Recognition of an oat thaumatin-like protein by a helical minibinder

A helix that binds a surface of strands and loops must cover nonpolar groups while leaving polar and charged ones with partners, or with access to water. The site considered here, on thaumatin-like pathogenesis-related protein 2 from Avena sativa, presents all three kinds of group. A series of variants of a 94-residue minibinder is ranked against it. Structures and outcomes alike are computed, with no affinity measurements behind them.

Target sequence: ATFRITNNCGFTVWPAGIPVGGGFQLNSKQSSNINVPAGTSAGRIWGRTGCSFNNGRGSCATGDCAGALSCTLSGQPATLAEYTIGGSQDFYDISVIDGYNLAMDFSCSTGVALKCRDANCPDAYHHPNDVATHACNGNSNYQITFCP

Starting binder sequence: SEEEKQELREAFAEALDIGQELVGSGLASSDDPEERRAFQQRLEDNRHRVAKSYKALVLLGVESAEEEELLARAEEMFGRFEENRQAILEADAQ

Computed backbone of the complex, before any changes:
Amino acid sequence: ATFRITNNCGFTVWPAGIPVGGGFQLNSKQSSNINVPAGTSAGRIWGRTGCSFNNGRGSCATGDCAGALSCTLSGQPATLAEYTIGGSQDFYDISVIDGYNLAMDFSCSTGVALKCRDANCPDAYHHPNDVATHACNGNSNYQITFCP
Amino acid sequence: SEEEKQELREAFAEALDIGQELVGSGLASSDDPEERRAFQQRLEDNRHRVAKSYKALVLLGVESAEEEELLARAEEMFGRFEENRQAILEADAQ
Repeated sequence: ATFRITNNCGFTVWPAGIPVGGGFQLNSKQSSNINVPAGTSAGRIWGRTGCSFNNGRGSCATGDCAGALSCTLSGQPATLAEYTIGGSQDFYDISVIDGYNLAMDFSCSTGVALKCRDANCPDAYHHPNDVATHACNGNSNYQITFCP
Repeated sequence: SEEEKQELREAFAEALDIGQELVGSGLASSDDPEERRAFQQRLEDNRHRVAKSYKALVLLGVESAEEEELLARAEEMFGRFEENRQAILEADAQ
């Protein structure tokens, strides 16, 4: 599946993805893609703000993953786009259990668009046992927009 | 399908078994910062796998006592994950 990441903020964001995507800089009004293999489970993508990196090491004000440009763990606070890319069905949601740092739209090409515009957004997970996950058809593509 | 649901139950049980070992290990309070970081990564990955399995089972529908037990184990595990996360933060502050 292809995840198209768009930074619609007036500032630079550093998207990150685990287990796929690592981390990269995305300037205001730019887009980039992350290609997620079928079978990827428990994936998440988020945006980091206020970062400064030198040779792949530094810090971020939000979403910081232990100072790495390319993340191997999630940072907090971070609005998460969570997903599992399956065979016949995909599952996806937005979660603010690990905090909220950016407004986000997260949509599937064959399913509903999810929106989270503040820390209290009703369509996100706030507790692990909430029910806020959606299914989408297999072979779908995704769009994530920061500051929609 | 029943095949997809059986695979989910197996993955869920495995994730919970791994989580049980992690949360009982005491590594959140290790004196070695590198050991704490490695533990933190394993704990976070396992937390997301347990949460993913929980969400998927609820979405597909709980139909058996086995499935009810898996959800109950996960709900307890979420609390233990948070305890370990706090222990890591306390250890880092020292």

Each step applies several edits to the reference, which is the best design so far. All edits are in the binder. The first reference is the starting design, which the modelling cannot place reliably on the target.

1. Gln41Trp, Lys55Leu and Leu59Tyr put aromatic or aliphatic side chains along helix 2, at positions with no defined contacts. The combination is predicted to be neutral, ranking as poorly as the start. The binder still has no dependable placement, so this added nonpolar surface appears insufficient to define an interface.

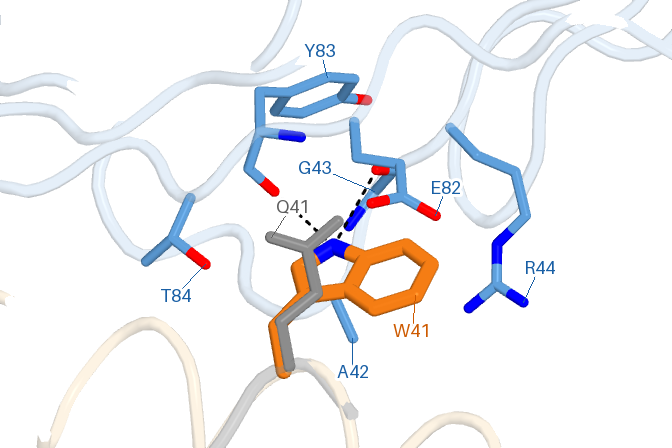
Gln41Trp near target Arg44, Glu82 and Tyr83, with the earlier binder superposed; in close-ups the old side chain is gray, the new one orange and target residues blue. Dashes in these pictures mark polar contacts in a single prediction; a bond that most other predictions lack is treated as absent in the text.

2. Arg49His, Lys52His and Leu60Tyr replace two long cations and a leucine on helix 2, again without assignable partners. Predicted affinity increases greatly, and the variant becomes the reference. In the complex that now takes shape, both histidines rest against target Ala42. His52 also meets target Phe91 and Thr84, hydrogen bonding to the latter, while Tyr60 grazes Phe91. Compact, largely uncharged rings plausibly suit this patch better than flexible cations, although the three edits cannot be credited separately.

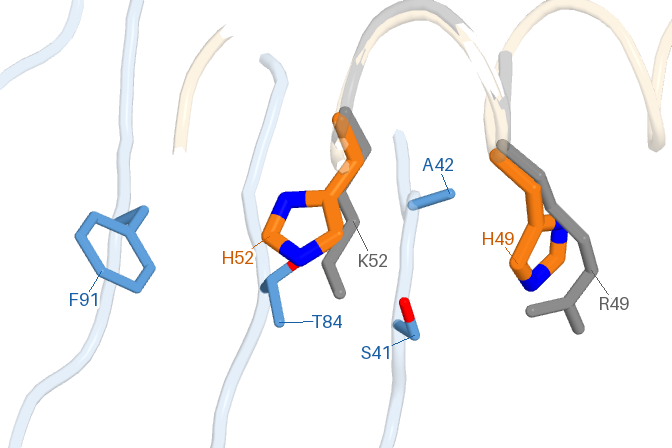
Lys52His and Arg49His with target Ser41, Ala42, Thr84 and Phe91.

3. The edits are Glu44Gln on helix 2 and Glu75Gln and Ala87Arg on helix 3. Glu44 hydrogen bonds to the side chain and backbone of target Ser74, Glu75 brushes target Asn129, and Ala87 has no persistent partner. Predicted affinity is essentially unchanged, and the reference stays. Gln44 keeps the backbone bond and lies against target Leu73 and Ser74, suggesting that a negative charge is dispensable here.

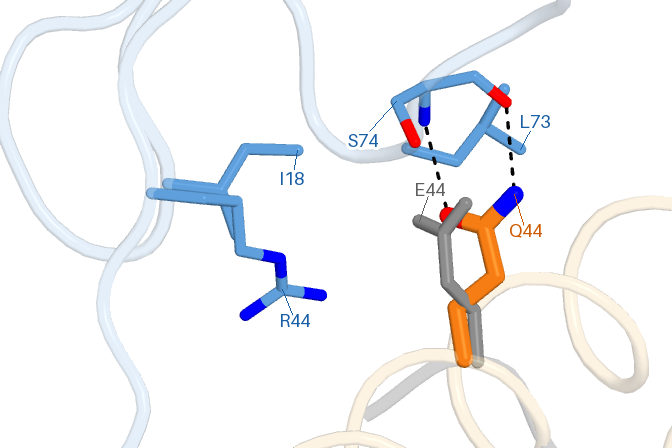
Glu44Gln with target Arg44, Leu73 and Ser74.

4. Glu4Asn shortens a helix 1 residue that hydrogen bonds to target Ser88. It comes with Asp45Gln, at the fringe of target Arg44, and Leu59Ile, over target Phe91 and Thr133. The variant performs on a par with the reference in silico and is not retained. Asn4 only skims Ser88, Gln45 hydrogen bonds to Arg44, and Ile59 keeps both of the leucine's partners. Small gains and losses may cancel.

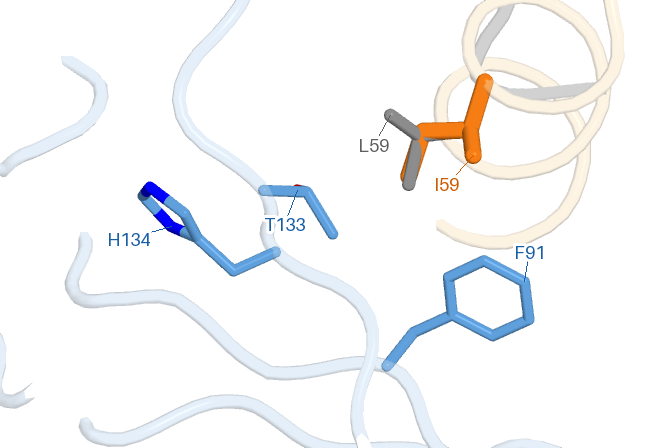
Leu59Ile with target Phe91, Thr133 and His134.

5. Glu4Thr, Tyr54Thr and Tyr60Ala all reduce side-chain size. The original residues respectively bond to target Ser88, lie against target Asn129 and lightly touch target Phe91. The set is predicted to be strongly deleterious. Thr4 and Ala60 make no lasting contact, and Thr54 just reaches target Pro128. Lost coverage by the two rings is a likely cause, since step 4 gives up the Ser88 bond without evident cost.

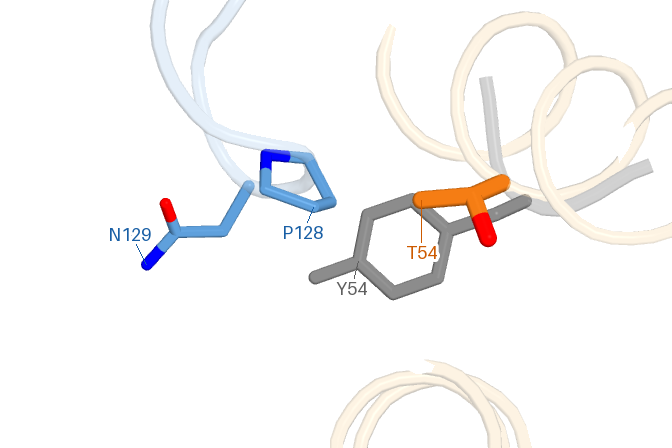
Tyr54Thr with target Pro128 and Asn129.

6. Asp45Gln, Arg47Leu and His48Asn alter the middle of helix 2. Arg47 forms a salt bridge with target Asp98, while His48 lies against and hydrogen bonds to target Arg44, which Asp45 scarcely reaches. Predicted affinity decreases sharply, and no reliable complex remains. Because Gln45 is tolerated in step 4, suspicion falls on the other edits: leucine cannot pair with a carboxylate, and asparagine may be a poor substitute for the ring.

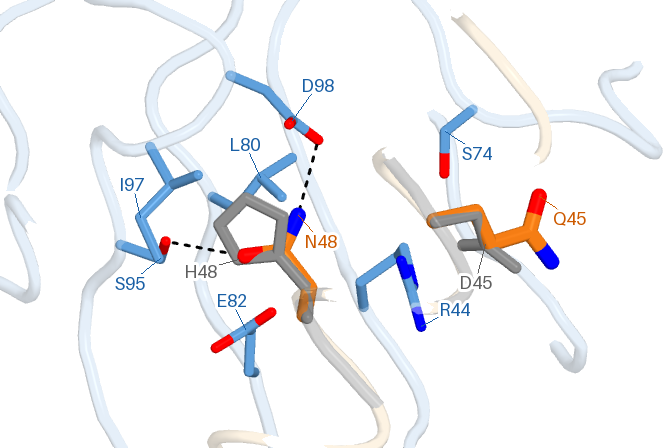
His48Asn and Asp45Gln near target Arg44, Glu82 and Asp98, with the earlier binder superposed.

7. Glu44Thr, His52Tyr and Tyr54Thr change the binder's partners for, in turn, target Ser74, the target patch of Ala42, Thr84 and Phe91, and target Asn129. The variant underperforms badly in silico. Its position is too uncertain for contacts to be read. Tyrosine may be too large for the histidine's place, but Thr54 also features in the loss at step 5 and could contribute.

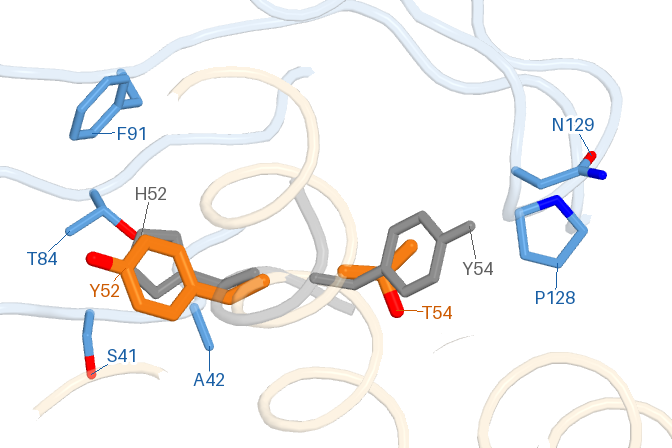
His52Tyr and Tyr54Thr with target Ala42, Thr84, Phe91 and Asn129.

8. Glu44Leu and His48Trp make the contacts with target Ser74 and Arg44 more hydrophobic, while Phe78Ile removes a helix 3 ring that rests on target Pro128. A large decrease in predicted affinity follows, with no settled binding geometry. Leucine's side chain cannot hydrogen bond, tryptophan may crowd its neighbours, and isoleucine lacks the flat face that often suits proline. Any of these could matter.

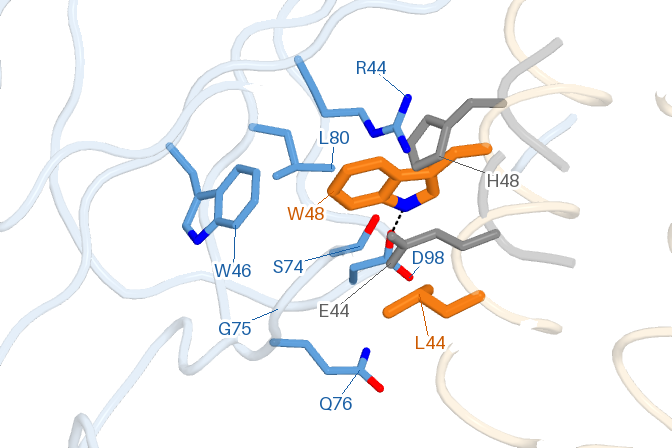
His48Trp and Glu44Leu with target Arg44, Ser74, Leu80 and Asp98.

9. Glu44Tyr replaces the hydrogen-bond partner of target Ser74. Tyr54Asn and Glu75His change residues that touch target Asn129, the first closely and the second marginally. Together they are predicted to be highly deleterious, and the binder loses its defined placement. The result again fits a role for the Tyr54 ring, though extra bulk at binder position 44 is an equally available explanation.

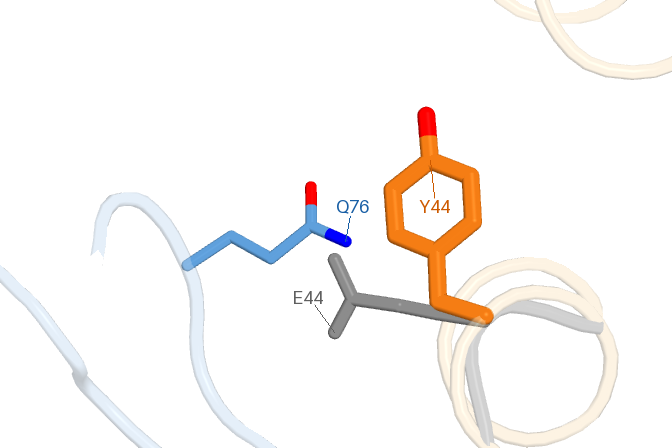
Glu44Tyr near target Gln76, with the earlier binder superposed.

10. Glu44Gln, His48Asn and His52Lys exchange three residues that hydrogen bond to target Ser74, Arg44 and Thr84, respectively. In silico the variant falls far below the reference and yields no trustworthy complex. Gln44 is tolerated in step 3, which points to the histidine replacements. Lys52 restores the starting residue and may put a charge where shedding water is costly.

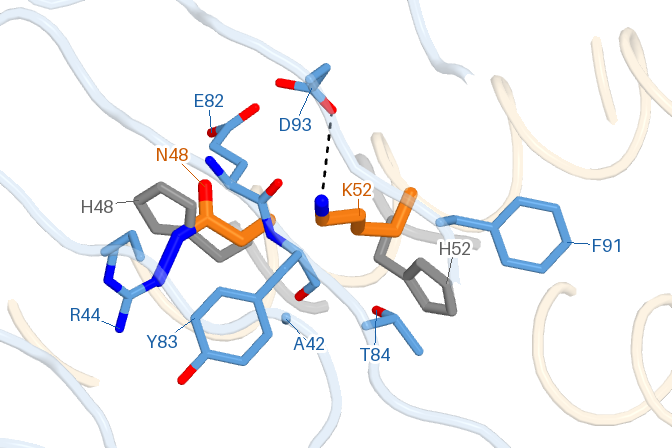
His52Lys and His48Asn with target Ala42, Arg44, Glu82 and Thr84.

11. Arg47Tyr replaces the cation paired with target Asp98. Ala56Phe and Leu59Thr change two residues on target Phe91, of which Leu59 also meets target Thr133. Predicted affinity decreases greatly, although a complex still forms in the model. Tyr47 hydrogen bonds to Asp98, Phe56 remains on Phe91, and Thr59 shifts to target Val131. Binder Lys55 also loses its salt bridge to target Asp93. Weaker charge pairing and the loss of leucine's nonpolar cover may outweigh the new contacts.

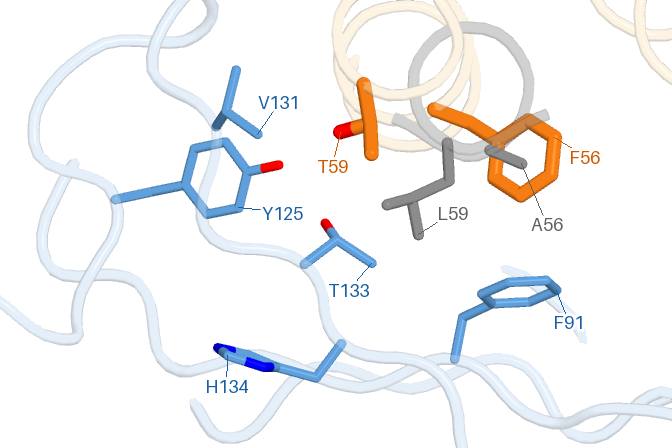
Leu59Thr and Ala56Phe with target Phe91, Val131 and Thr133.

12. Glu44Tyr, Arg47Tyr and Arg85Thr remove three charges, which respectively bond to target Ser74, pair with target Asp98 and, from helix 3, graze target Gln76. This variant underperforms by a wide margin in silico and cannot be placed with confidence. Every tested replacement of Arg47 accompanies a large loss, consistent with a valuable salt bridge, though none is made alone.

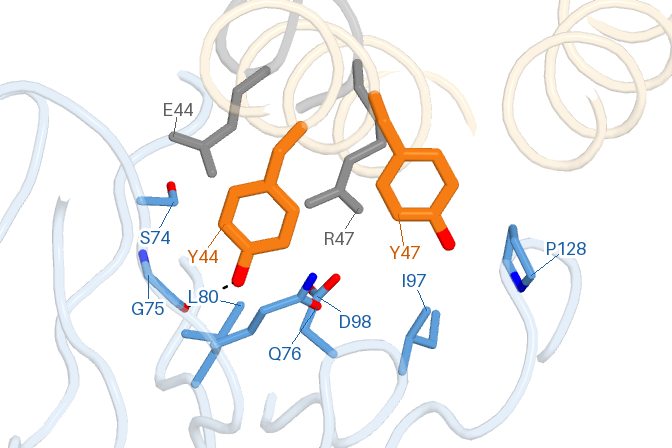
Glu44Tyr and Arg47Tyr with target Ser74, Gln76 and Asp98.

13. Gln41Glu, Ala51Met and Ala56Met all lie on helix 2. Gln41 rests against target Thr72 and Ala56 against target Phe91, whereas Ala51 has no regular contact. The combination is predicted to be beneficial, and all three edits enter the reference. Glu41 hydrogen bonds to Thr72 and also meets target Leu73, Met51 reaches target Ile97 and Pro128, and Met56 stays on Phe91. Flexible methionines probably fill space that alanine leaves empty. Together with the new bond, this may offset polar contacts lost with target Ser88, Asp93 and the Ser74 backbone.

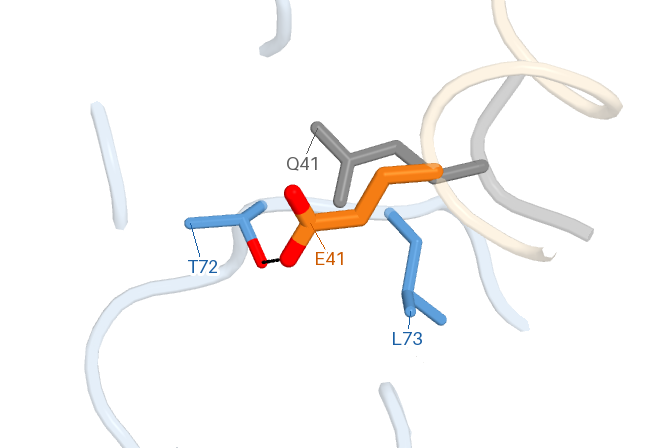
Gln41Glu with target Thr72 and Leu73.

14. His48Ala, His52Met and Tyr60Leu replace three rings. His48 bonds to target Arg44, His52 sits on target Ala42 and bonds to target Thr84, and Tyr60 skims target Phe91. The net effect is predicted to be neutral, so the reference is kept. Ala48 still touches Arg44, Met52 extends across target Ala42, Glu82, Tyr83 and Thr84, and Leu60 settles on Phe91. Broader packing can apparently stand in for both histidine hydrogen bonds.

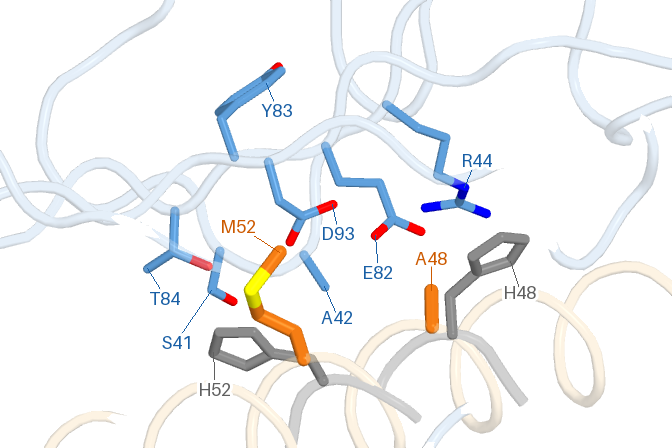
His52Met and His48Ala with target Ala42, Arg44, Glu82, Tyr83 and Thr84.

15. His48Tyr and His52Gln offer different polar groups to target Arg44 and Thr84, while Val58Gln alters a marginal contact with target Asn129, Asp130 and Val131. The variant underperforms the reference in silico. Yet Tyr48 lies against target Arg44 and Leu80 and bonds to target Asp98, Gln52 preserves the Thr84 bond, and Gln58 remains peripheral. These contacts do not readily explain the decline.

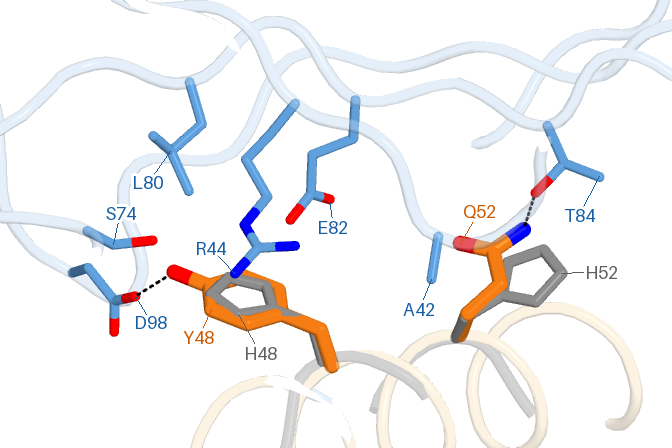
His48Tyr and His52Gln with target Arg44, Leu80, Thr84 and Asp98.

16. His52Gln is now combined with Lys55Trp and Met56Phe. His52 bonds to target Thr84, Lys55 pairs with target Glu82 and lies along target Tyr125, and Met56 covers target Phe91. Predicted affinity decreases steeply, leaving no well-defined complex. Gln52 and Phe56 each occur in earlier variants that lose ground but keep a defined placement. Exchanging the lysine's salt bridge for a bulky ring may therefore add to their costs.

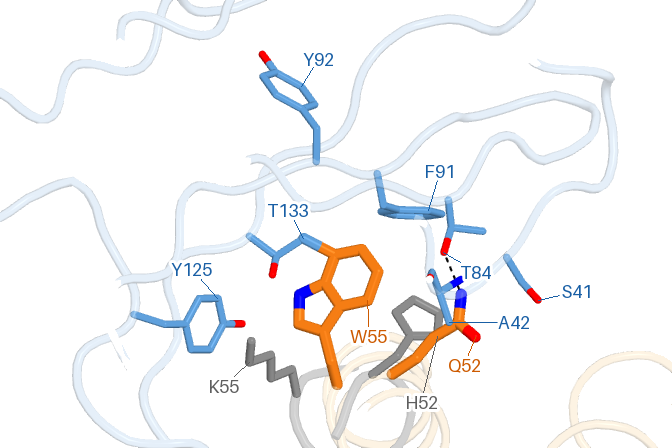
Lys55Trp and His52Gln with target Thr84, Phe91 and Tyr125.

17. His48Ala and His52Met again replace the hydrogen-bond partners of target Arg44 and Thr84, this time alongside Leu89Arg, at a helix 3 position without a stable contact. Predicted affinity increases slightly, and the edits are carried forward. Ala48 and Met52 pack as in step 14, Arg89 just reaches target Gln76, and binder Glu4 and His49 gain bonds to target Ser88 and Ser41, respectively. The small advantage over step 14 could reflect either adding Arg89 or keeping Tyr60.

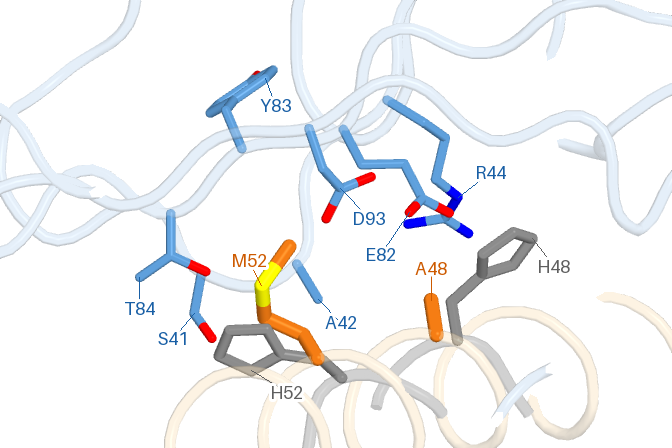
His52Met and His48Ala with target Ser41, Ala42, Arg44 and Thr84.

The best design of the series is that of step 17, which combines the edits of steps 2, 13 and 17. It has a confidently modelled interface and far outperforms the start in silico.

Final binder sequence: SEEEKQELREAFAEALDIGQELVGSGLASSDDPEERRAFQERLEDNRAHVMMSYKMLVLYGVESAEEEELLARAEEMFGRFEENRQAIREADAQ

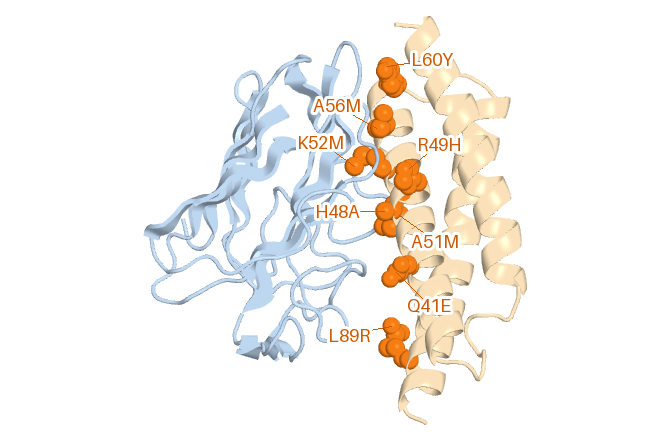
The whole final complex, with the target pale blue, the binder pale orange and side chains that differ from the start as orange spheres.

The predictions favor an interface carried by binder helix 2, with nonpolar packing beside paired charges. Arg47 pairs with target Asp98, supported by Arg85 from helix 3, and Lys55 pairs with target Glu82 and Asp93. Methionine suits binder positions 51 and 56, against target Pro128 and Phe91, while position 52 accepts methionine or histidine over target Ala42 and Thr84. Leucine or isoleucine at binder position 59 and tyrosine or leucine at 60 complete the cover of Phe91. The better designs also keep the rings of Tyr54 and Phe78 against the target's Pro128 and Asn129 loop. They have alanine or histidine at position 48, and side chains able to hydrogen bond at 41, 44 and 49.

The predictions disfavor variants that remove the cations at binder positions 47 or 55, shrink Tyr54, or put tryptophan, tyrosine or asparagine at 48. The same holds for lysine, glutamine or tyrosine at 52, and for threonine, leucine or tyrosine at 44. Because every edit is tested in company, these preferences are inferences from combinations.